Reshaping a nanobody against a CdiI immunity protein

The target was a CdiI immunity protein domain-containing protein from Pseudomonadota, possibly a single domain of a longer chain. Its binding site was largely helical, with exposed hydrophobic side chains bordered by polar and charged ones.

Target sequence: MQKHTLDKQVNAYLELNQFYSILDPSNFVNGIFSSALAEWDGDYEMQLHTVKKQFNAALEFFQYENSCIPKEVLDGIRTRAFAEWPDDYDMQLHTLNKQVAAWLSLNS

Starting nanobody: QVKLQQSGGGLVQPGGSLRLSCAASESISGAIYIGWYRQAPGNQRELVATIIFGRITNYADSVKGRFTISRDNAKNTVYLQMNNLEPGDTAVYYCNLLYSDIDGPLKVYWGQGTQVTVSS

In silico complex, binder last:
Amino acid sequence: MQKHTLDKQVNAYLELNQFYSILDPSNFVNGIFSSALAEWDGDYEMQLHTVKKQFNAALEFFQYENSCIPKEVLDGIRTRAFAEWPDDYDMQLHTLNKQVAAWLSLNS
Amino acid sequence: QVKLQQSGGGLVQPGGSLRLSCAASESISGAIYIGWYRQAPGNQRELVATIIFGRITNYADSVKGRFTISRDNAKNTVYLQMNNLEPGDTAVYYCNLLYSDIDGPLKVYWGQGTQVTVSS
Repeated sequence: MQKHTLDKQVNAYLELNQFYSILDPSNFVNGIFSSALAEWDGDYEMQLHTVKKQFNAALEFFQYENSCIPKEVLDGIRTRAFAEWPDDYDMQLHTLNKQVAAWLSLNS
Repeated sequence: QVKLQQSGGGLVQPGGSLRLSCAASESISGAIYIGWYRQAPGNQRELVATIIFGRITNYADSVKGRFTISRDNAKNTVYLQMNNLEPGDTAVYYCNLLYSDIDGPLKVYWGQGTQVTVSS
């Protein structure tokens, strides 16, 4: 392993530990970490990348607003996406975007 | 760098109410984690309330039903509404924000602390 690549793995490990030391556990946070660790065993850079990607997807998923869609329709889309893709916020967000686009296309 | 400016603490009688504020110098809509912590003398800092992913709230058992965390993204401000205060709520309260950019390091910011004193 090159020195540059080793430094990146060490930095990723330290940053993951910073997350653990700051965040109190919740089912949402723990699910994201557990999935990343299981998917990328031994690869701290990919674990960190996956965690950051899932956090940002979750942030966008839960904060999504669109005044062009009735609230009850958007809430239904969100609930079904959450139930379809447990602990996979990338897929939840992807599903939400697809269903919103489909609904808007059919109701234009 | 985000700066967090806290306000709203003070002295209050048991059963009283206070609202703590934590104003950020930048947008809070990008914060994946917003937290309120407290530390009484001789104790470890403990979690009080959180907003994660901008929407999901959690509370310590000791404050459930009495405290409410909220935010106003337009004002870049996080709030902790504290009702039915008890002497055991006496502590320095800290807000924190966590930002996670996909391509950058994790960024953690803490407020300066606000004293809350509940005294008969």

Residues are numbered sequentially along each chain, without an antibody numbering scheme. All structures and binding effects here are computed predictions, not experimental findings.

The nanobody began with CDR1 near target Leu23, Leu59 and Gln63, and CDR2 against target Phe28, Phe55 and Phe62. CDR3 reached target Glu15, Phe19, Ile22, Lys52 and Asn56. Each round altered the running best and was compared with it.

Round 1. Ser29Arg/Leu98Gly/Val108Trp was predicted to make the nanobody bind worse and was dropped. In CDR1, Arg29 kept serine's backbone hydrogen bond to target Gln63 and added contacts with that residue. In CDR3, Trp108 touched target Ile22 as valine had, but Gly98 gave up leucine's packing against target Phe19 and Ile22. Framework contacts with target Ile22 and Asp24 also disappeared. Removing the hydrophobic side chain at 98 was a plausible cause, though it was not tested alone.

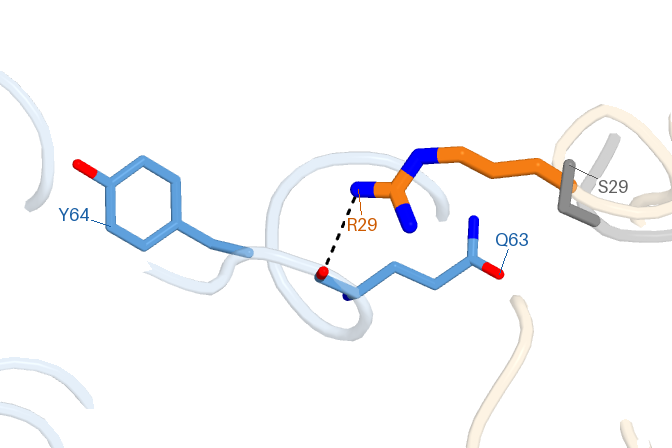
Ser29Arg beside target Gln63 and Tyr64, with the old side chain gray, the new one orange and target residues blue. The close-ups each come from a single predicted structure, whose polar contacts are dashed; the text follows the consensus of the predictions, so the two can differ.

Round 2. With Ile52Asn/Phe53Leu/Ile102Val installed, the nanobody was expected to be a far inferior binder and was set aside. No reliable pose emerged, so only the old contacts offered clues. In CDR2, Phe53 had nestled among target Phe28, Ile32, Phe55, Ala58 and Phe62, while Ile52 grazed the edge of that patch. CDR3's Ile102 had rested on target Lys53 and Asn56. Losing an aromatic ring and adding a polar neighbour may have spoiled the hydrophobic fit.

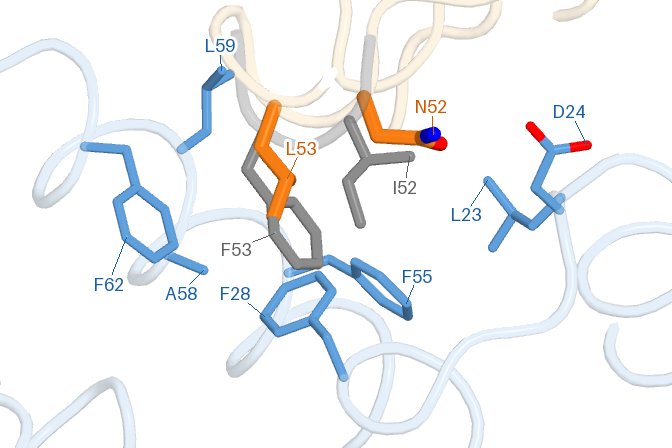
Phe53Leu and Ile52Asn with target Leu23, Phe28, Phe55, Leu59 and Phe62.

Round 3. Introduced into CDR3, Leu106Ile had essentially no effect on predicted binding and was not kept. Isoleucine preserved the backbone hydrogen bond to target Glu15 and the packing on Glu15 and Phe19, and also reached target Gln18. The two hydrophobic isomers seemed to fill this space equally well.

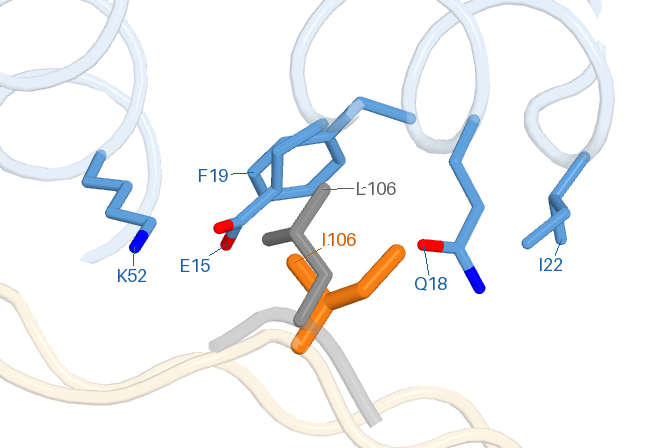
Leu106Ile among target Glu15, Gln18, Phe19 and Ile22.

Round 4. The Tyr33Asn variant was computed to bind better and became the running best. This CDR1 position lay against target Leu23 both before and after, so the contacts did not explain the gain. The smaller side chain may simply have been easier to accommodate.

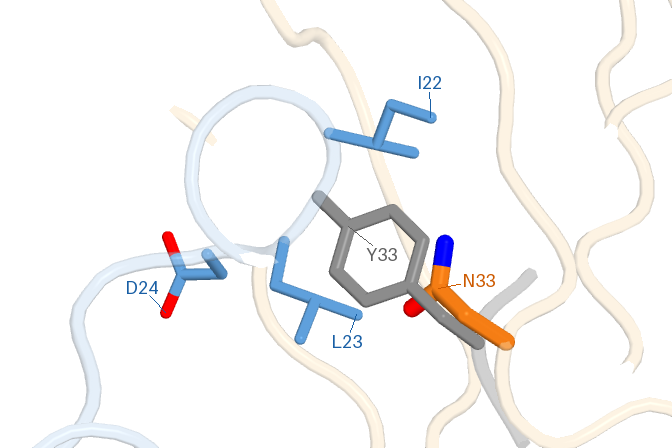
Tyr33Asn next to target Ile22, Leu23 and Asp24.

Round 5. Ile102Val appeared neutral in the model, and isoleucine stayed. Although one carbon smaller, valine still leaned on target Lys53 and Asn56 from CDR3. This suggested that the CDR2 substitutions had been responsible for the loss in round 2.

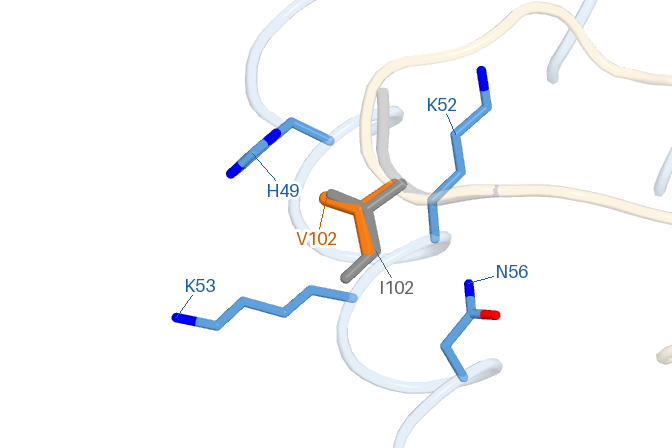
Ile102Val near target His49, Lys52, Lys53 and Asn56.

Round 6. For Ser29Phe/Ile52Leu/Leu106Ile, predicted affinity improved greatly, and all three substitutions were carried forward. Phe29 retained the backbone hydrogen bond to target Gln63 and packed against it too, as a flat ring can against an amide. Leu52 brushed more of the hydrophobic patch than isoleucine had, now including target Phe28 and Phe55. Ile106 kept its hydrogen bond to target Glu15 and its packing on Gln18 and Phe19, while framework Tyr37 lost a hydrogen bond to target Ile22. Since Leu106Ile had been neutral earlier, positions 29 and 52 were the likelier contributors, but neither was isolated.

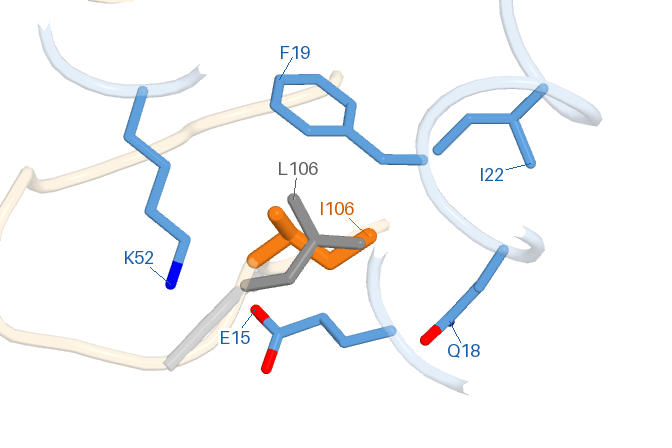
Leu106Ile with target Glu15, Gln18, Phe19 and Lys52.

Round 7. Asp101Met/Pro105Met/Ile106Met made modelled binding far worse and was discarded. The pose shifted: Met106 left target Glu15, Gln18 and Phe19 for Phe28 and Phe62, Met105 met target Phe82, and Met101 found no stable partner. The nanobody's Leu98 and Ser100 lost contacts as well. Three flexible side chains, one replacing a rigid proline, may have undone the shape of CDR3.

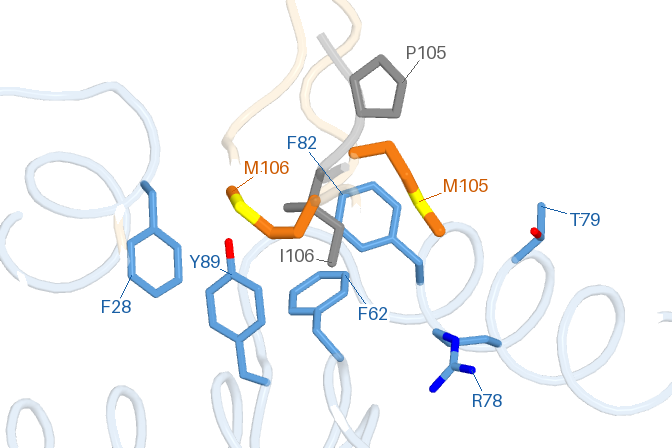
Ile106Met and Pro105Met with target Phe28, Phe62 and Phe82, the running best overlaid on the variant's pose.

Round 8. Carrying Gly30Arg/Ile32Val/Thr57Ile, the nanobody was predicted to be an equivalent binder, and the running best stood. In CDR1, Val32 covered target Phe55 and Leu59 as isoleucine had, while Arg30, like glycine, only skimmed Leu59. CDR2 position 57 made no lasting contact either way. A conservative hydrophobic swap and two peripheral ones apparently changed little, despite a few added contacts elsewhere.

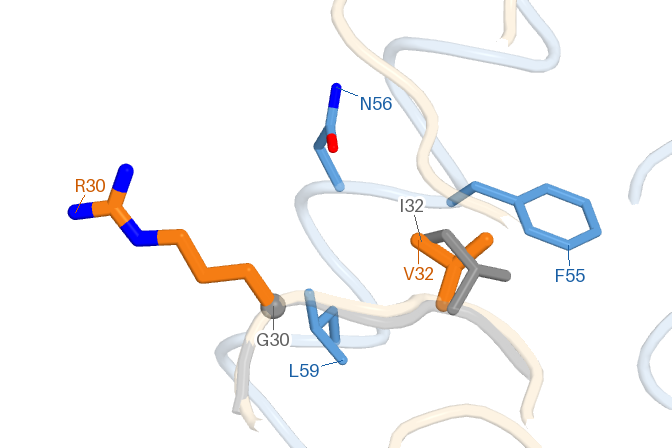
Ile32Val and Gly30Arg beside target Phe55, Asn56 and Leu59.

Round 9. On its own, Ile106Lys severely impaired predicted binding and was rejected. Isoleucine had packed on target Gln18 and Phe19, whereas the lysine variant had no dependable pose. Nearby target Glu15 might have looked like a salt-bridge partner, but a positive charge probably suited this hydrophobic spot poorly, with target Lys52 also close.

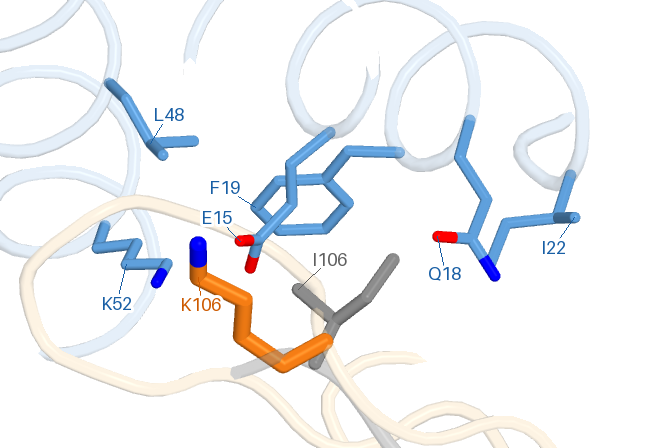
Ile106Lys near target Glu15, Phe19 and Lys52, the variant overlaid on the running best's pose.

Round 10. The Gly54Thr/Asp101Glu/Pro105Ser variant was judged far worse in computed binding and went no further. As the pose moved, CDR2 position 54 traded light contact with target Leu59 and Gln63 for light contact with Phe62, and CDR3 positions 101 and 105 drifted off the target. The nanobody's Ile32 lost target Leu59, its Phe53 lost target Phe55, and its Arg55 lost a hydrogen bond to the backbone of target Phe62. Replacing glycine and proline together could have reshaped both loops.

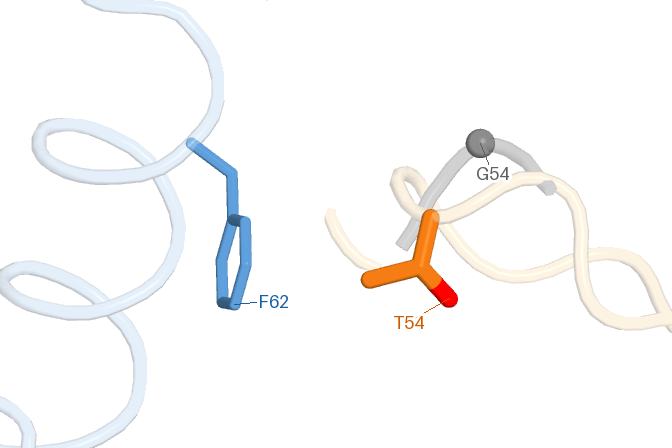
Gly54Thr near target Phe62, with the running best overlaid on the variant's pose.

Round 11. Pro105Trp appeared to compromise modelled binding, so proline remained. Proline had scarcely touched target Glu15 and Lys52, while tryptophan packed on target Asn11 and Glu15, and further contacts formed elsewhere. Those gains did not account for the outcome. Proline may have mattered more for constraining CDR3 than for touching the target.

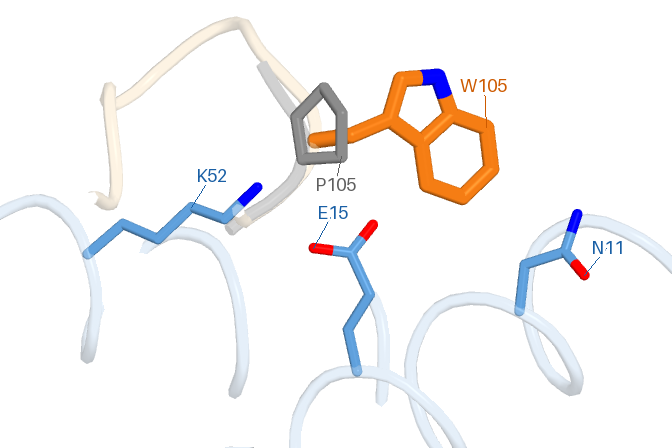
Pro105Trp beside target Asn11, Glu15 and Lys52.

Round 12. With Ser100Val, predicted affinity was retained, and the running best was unchanged. Valine kept this CDR3 position's packing on target Phe19 and its hydrogen bond to target Asn56, and added contact with target Lys52. That hydrogen bond came from the nanobody's backbone, which probably made the serine hydroxyl dispensable.

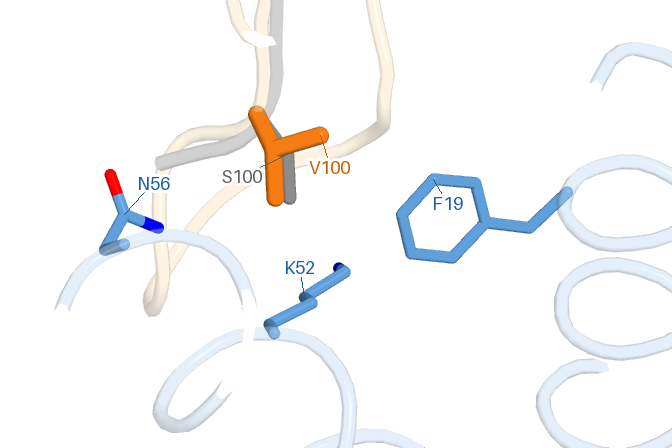
Ser100Val among target Phe19, Lys52 and Asn56.

Round 13. Gly104Ser/Ile106Val/Val108Leu made little difference to expected binding and was not adopted. Ser104 preserved glycine's backbone hydrogen bond to target Lys52. Val106 held on to target Phe19 but lost Glu15 and Gln18, and the nanobody's Ser100 lost its bond to target Asn56. Leu108 packed on target Ile22, which valine now only grazed, so gains and losses may have cancelled.

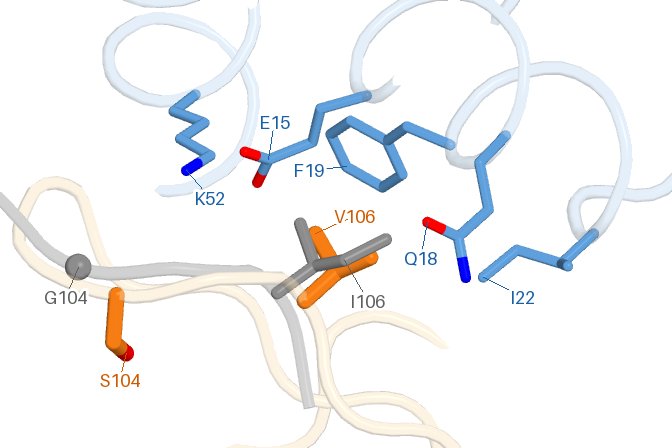
Ile106Val and Gly104Ser with target Glu15, Gln18, Phe19 and Lys52.

Round 14. With Ser100Gln in place, the nanobody was modelled as an inferior binder, and serine was kept. Glutamine still touched target Phe19 and formed hydrogen bonds to target Asn56 and the Lys52 backbone. However, the nanobody's Asn33 lost target Leu23, and its Ile106 lost target Glu15 and Gln18. A side chain longer than serine or valine may have pushed other contacts apart.

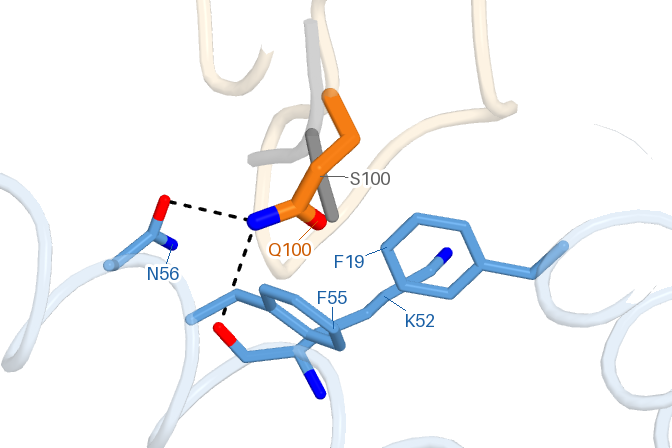
Ser100Gln among target Phe19, Lys52, Phe55 and Asn56.

Round 15. Introducing Asp101Glu left predicted binding about the same, and aspartate stayed. Both acidic side chains made only glancing contact with target Lys52 and Asn56. This pointed to the glycine or proline substitution as the likelier trouble in round 10.

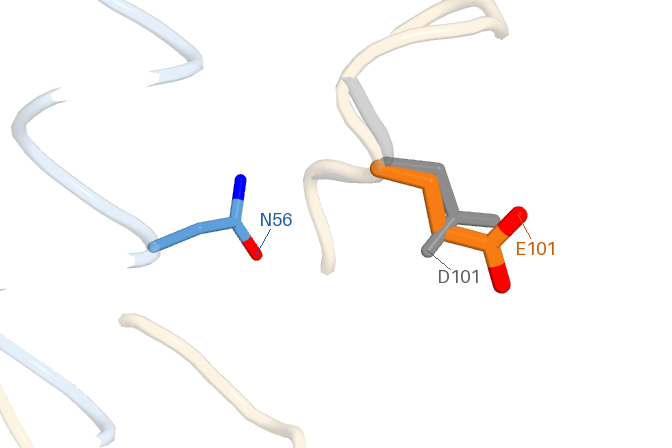
Asp101Glu next to target Asn56.

Round 16. The Ile32Leu/Asn33Arg/Ser100Tyr variant was computed to bind worse and was dropped. Leu32 exchanged target Leu59 for Phe19. Arg33 left target Leu23 to form a salt bridge with Asp24 and a hydrogen bond to the Ile22 backbone. Tyr100 left target Phe19 for Lys52, Phe55 and Asn56, while the nanobody's Leu98 lost target Phe19 and its Ile106 lost target Gln18. Crowding at 100 would fit round 14, but no single substitution could be blamed.

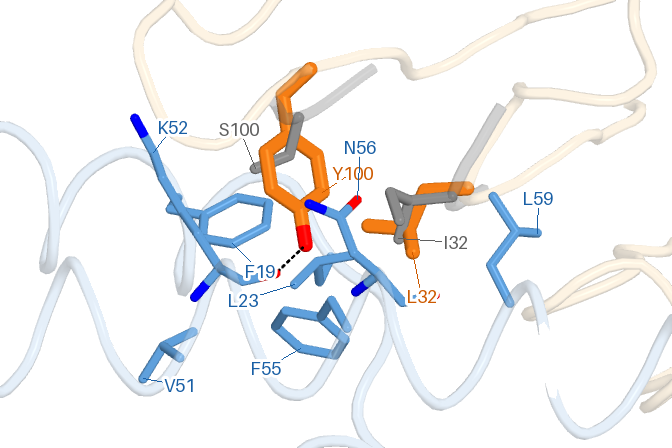
Ser100Tyr and Ile32Leu with target Phe19, Lys52, Phe55, Asn56 and Leu59.

Round 17. Gly54Ile appeared to compromise predicted binding severely, and glycine was retained. Glycine had lain lightly against target Leu59 and Gln63, whereas isoleucine packed on target Phe28 and Phe62. The nanobody's Ile32, Phe53 and Arg55 lost the same contacts as with threonine in round 10. CDR2 probably needed glycine's small size or backbone freedom to seat Phe53.

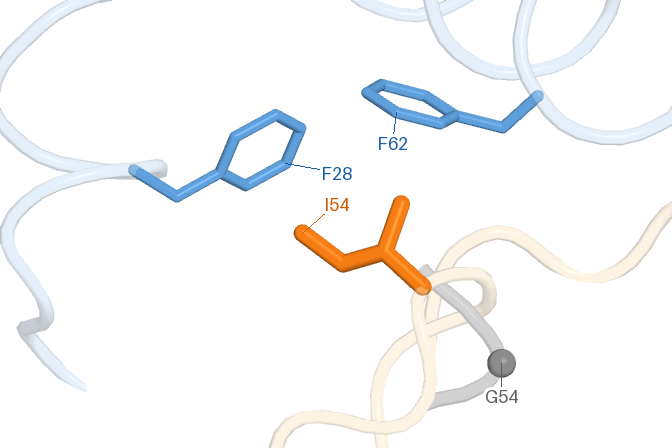
Gly54Ile beside target Phe28 and Phe62, with the running best overlaid on the variant's pose.

The best design overall came from round 6 and carried Ser29Phe/Tyr33Asn/Ile52Leu/Leu106Ile. It was predicted to bind far better than the starting nanobody, with a confidently modelled interface.

Final nanobody: QVKLQQSGGGLVQPGGSLRLSCAASESIFGAINIGWYRQAPGNQRELVATILFGRITNYADSVKGRFTISRDNAKNTVYLQMNNLEPGDTAVYYCNLLYSDIDGPIKVYWGQGTQVTVSS

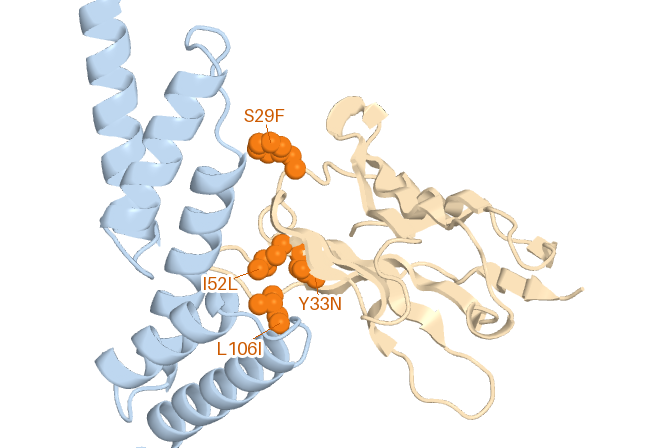
The final complex, with the target pale blue, the nanobody pale orange and side chains differing from the start as orange spheres.

The predictions favored hydrophobic cover for two parts of the target. Around target Phe28, Phe55, Leu59 and Phe62, this came from nanobody Phe53, Ile56 and a branched side chain at 32, with Leu52 and Gly54 alongside. Around target Phe19 and Ile22, it came from nanobody Leu98 and a branched aliphatic residue at 106. The models also favored asparagine over tyrosine at nanobody position 33, a small residue at 100 and proline at 105. The best design added Phe29 against target Gln63 and kept backbone hydrogen bonds to target Glu15, Lys52, Asn56 and Gln63. The predictions argued against branched side chains at nanobody position 54, lysine at 106, long side chains at 100, and new contacts gained at the expense of the existing fit.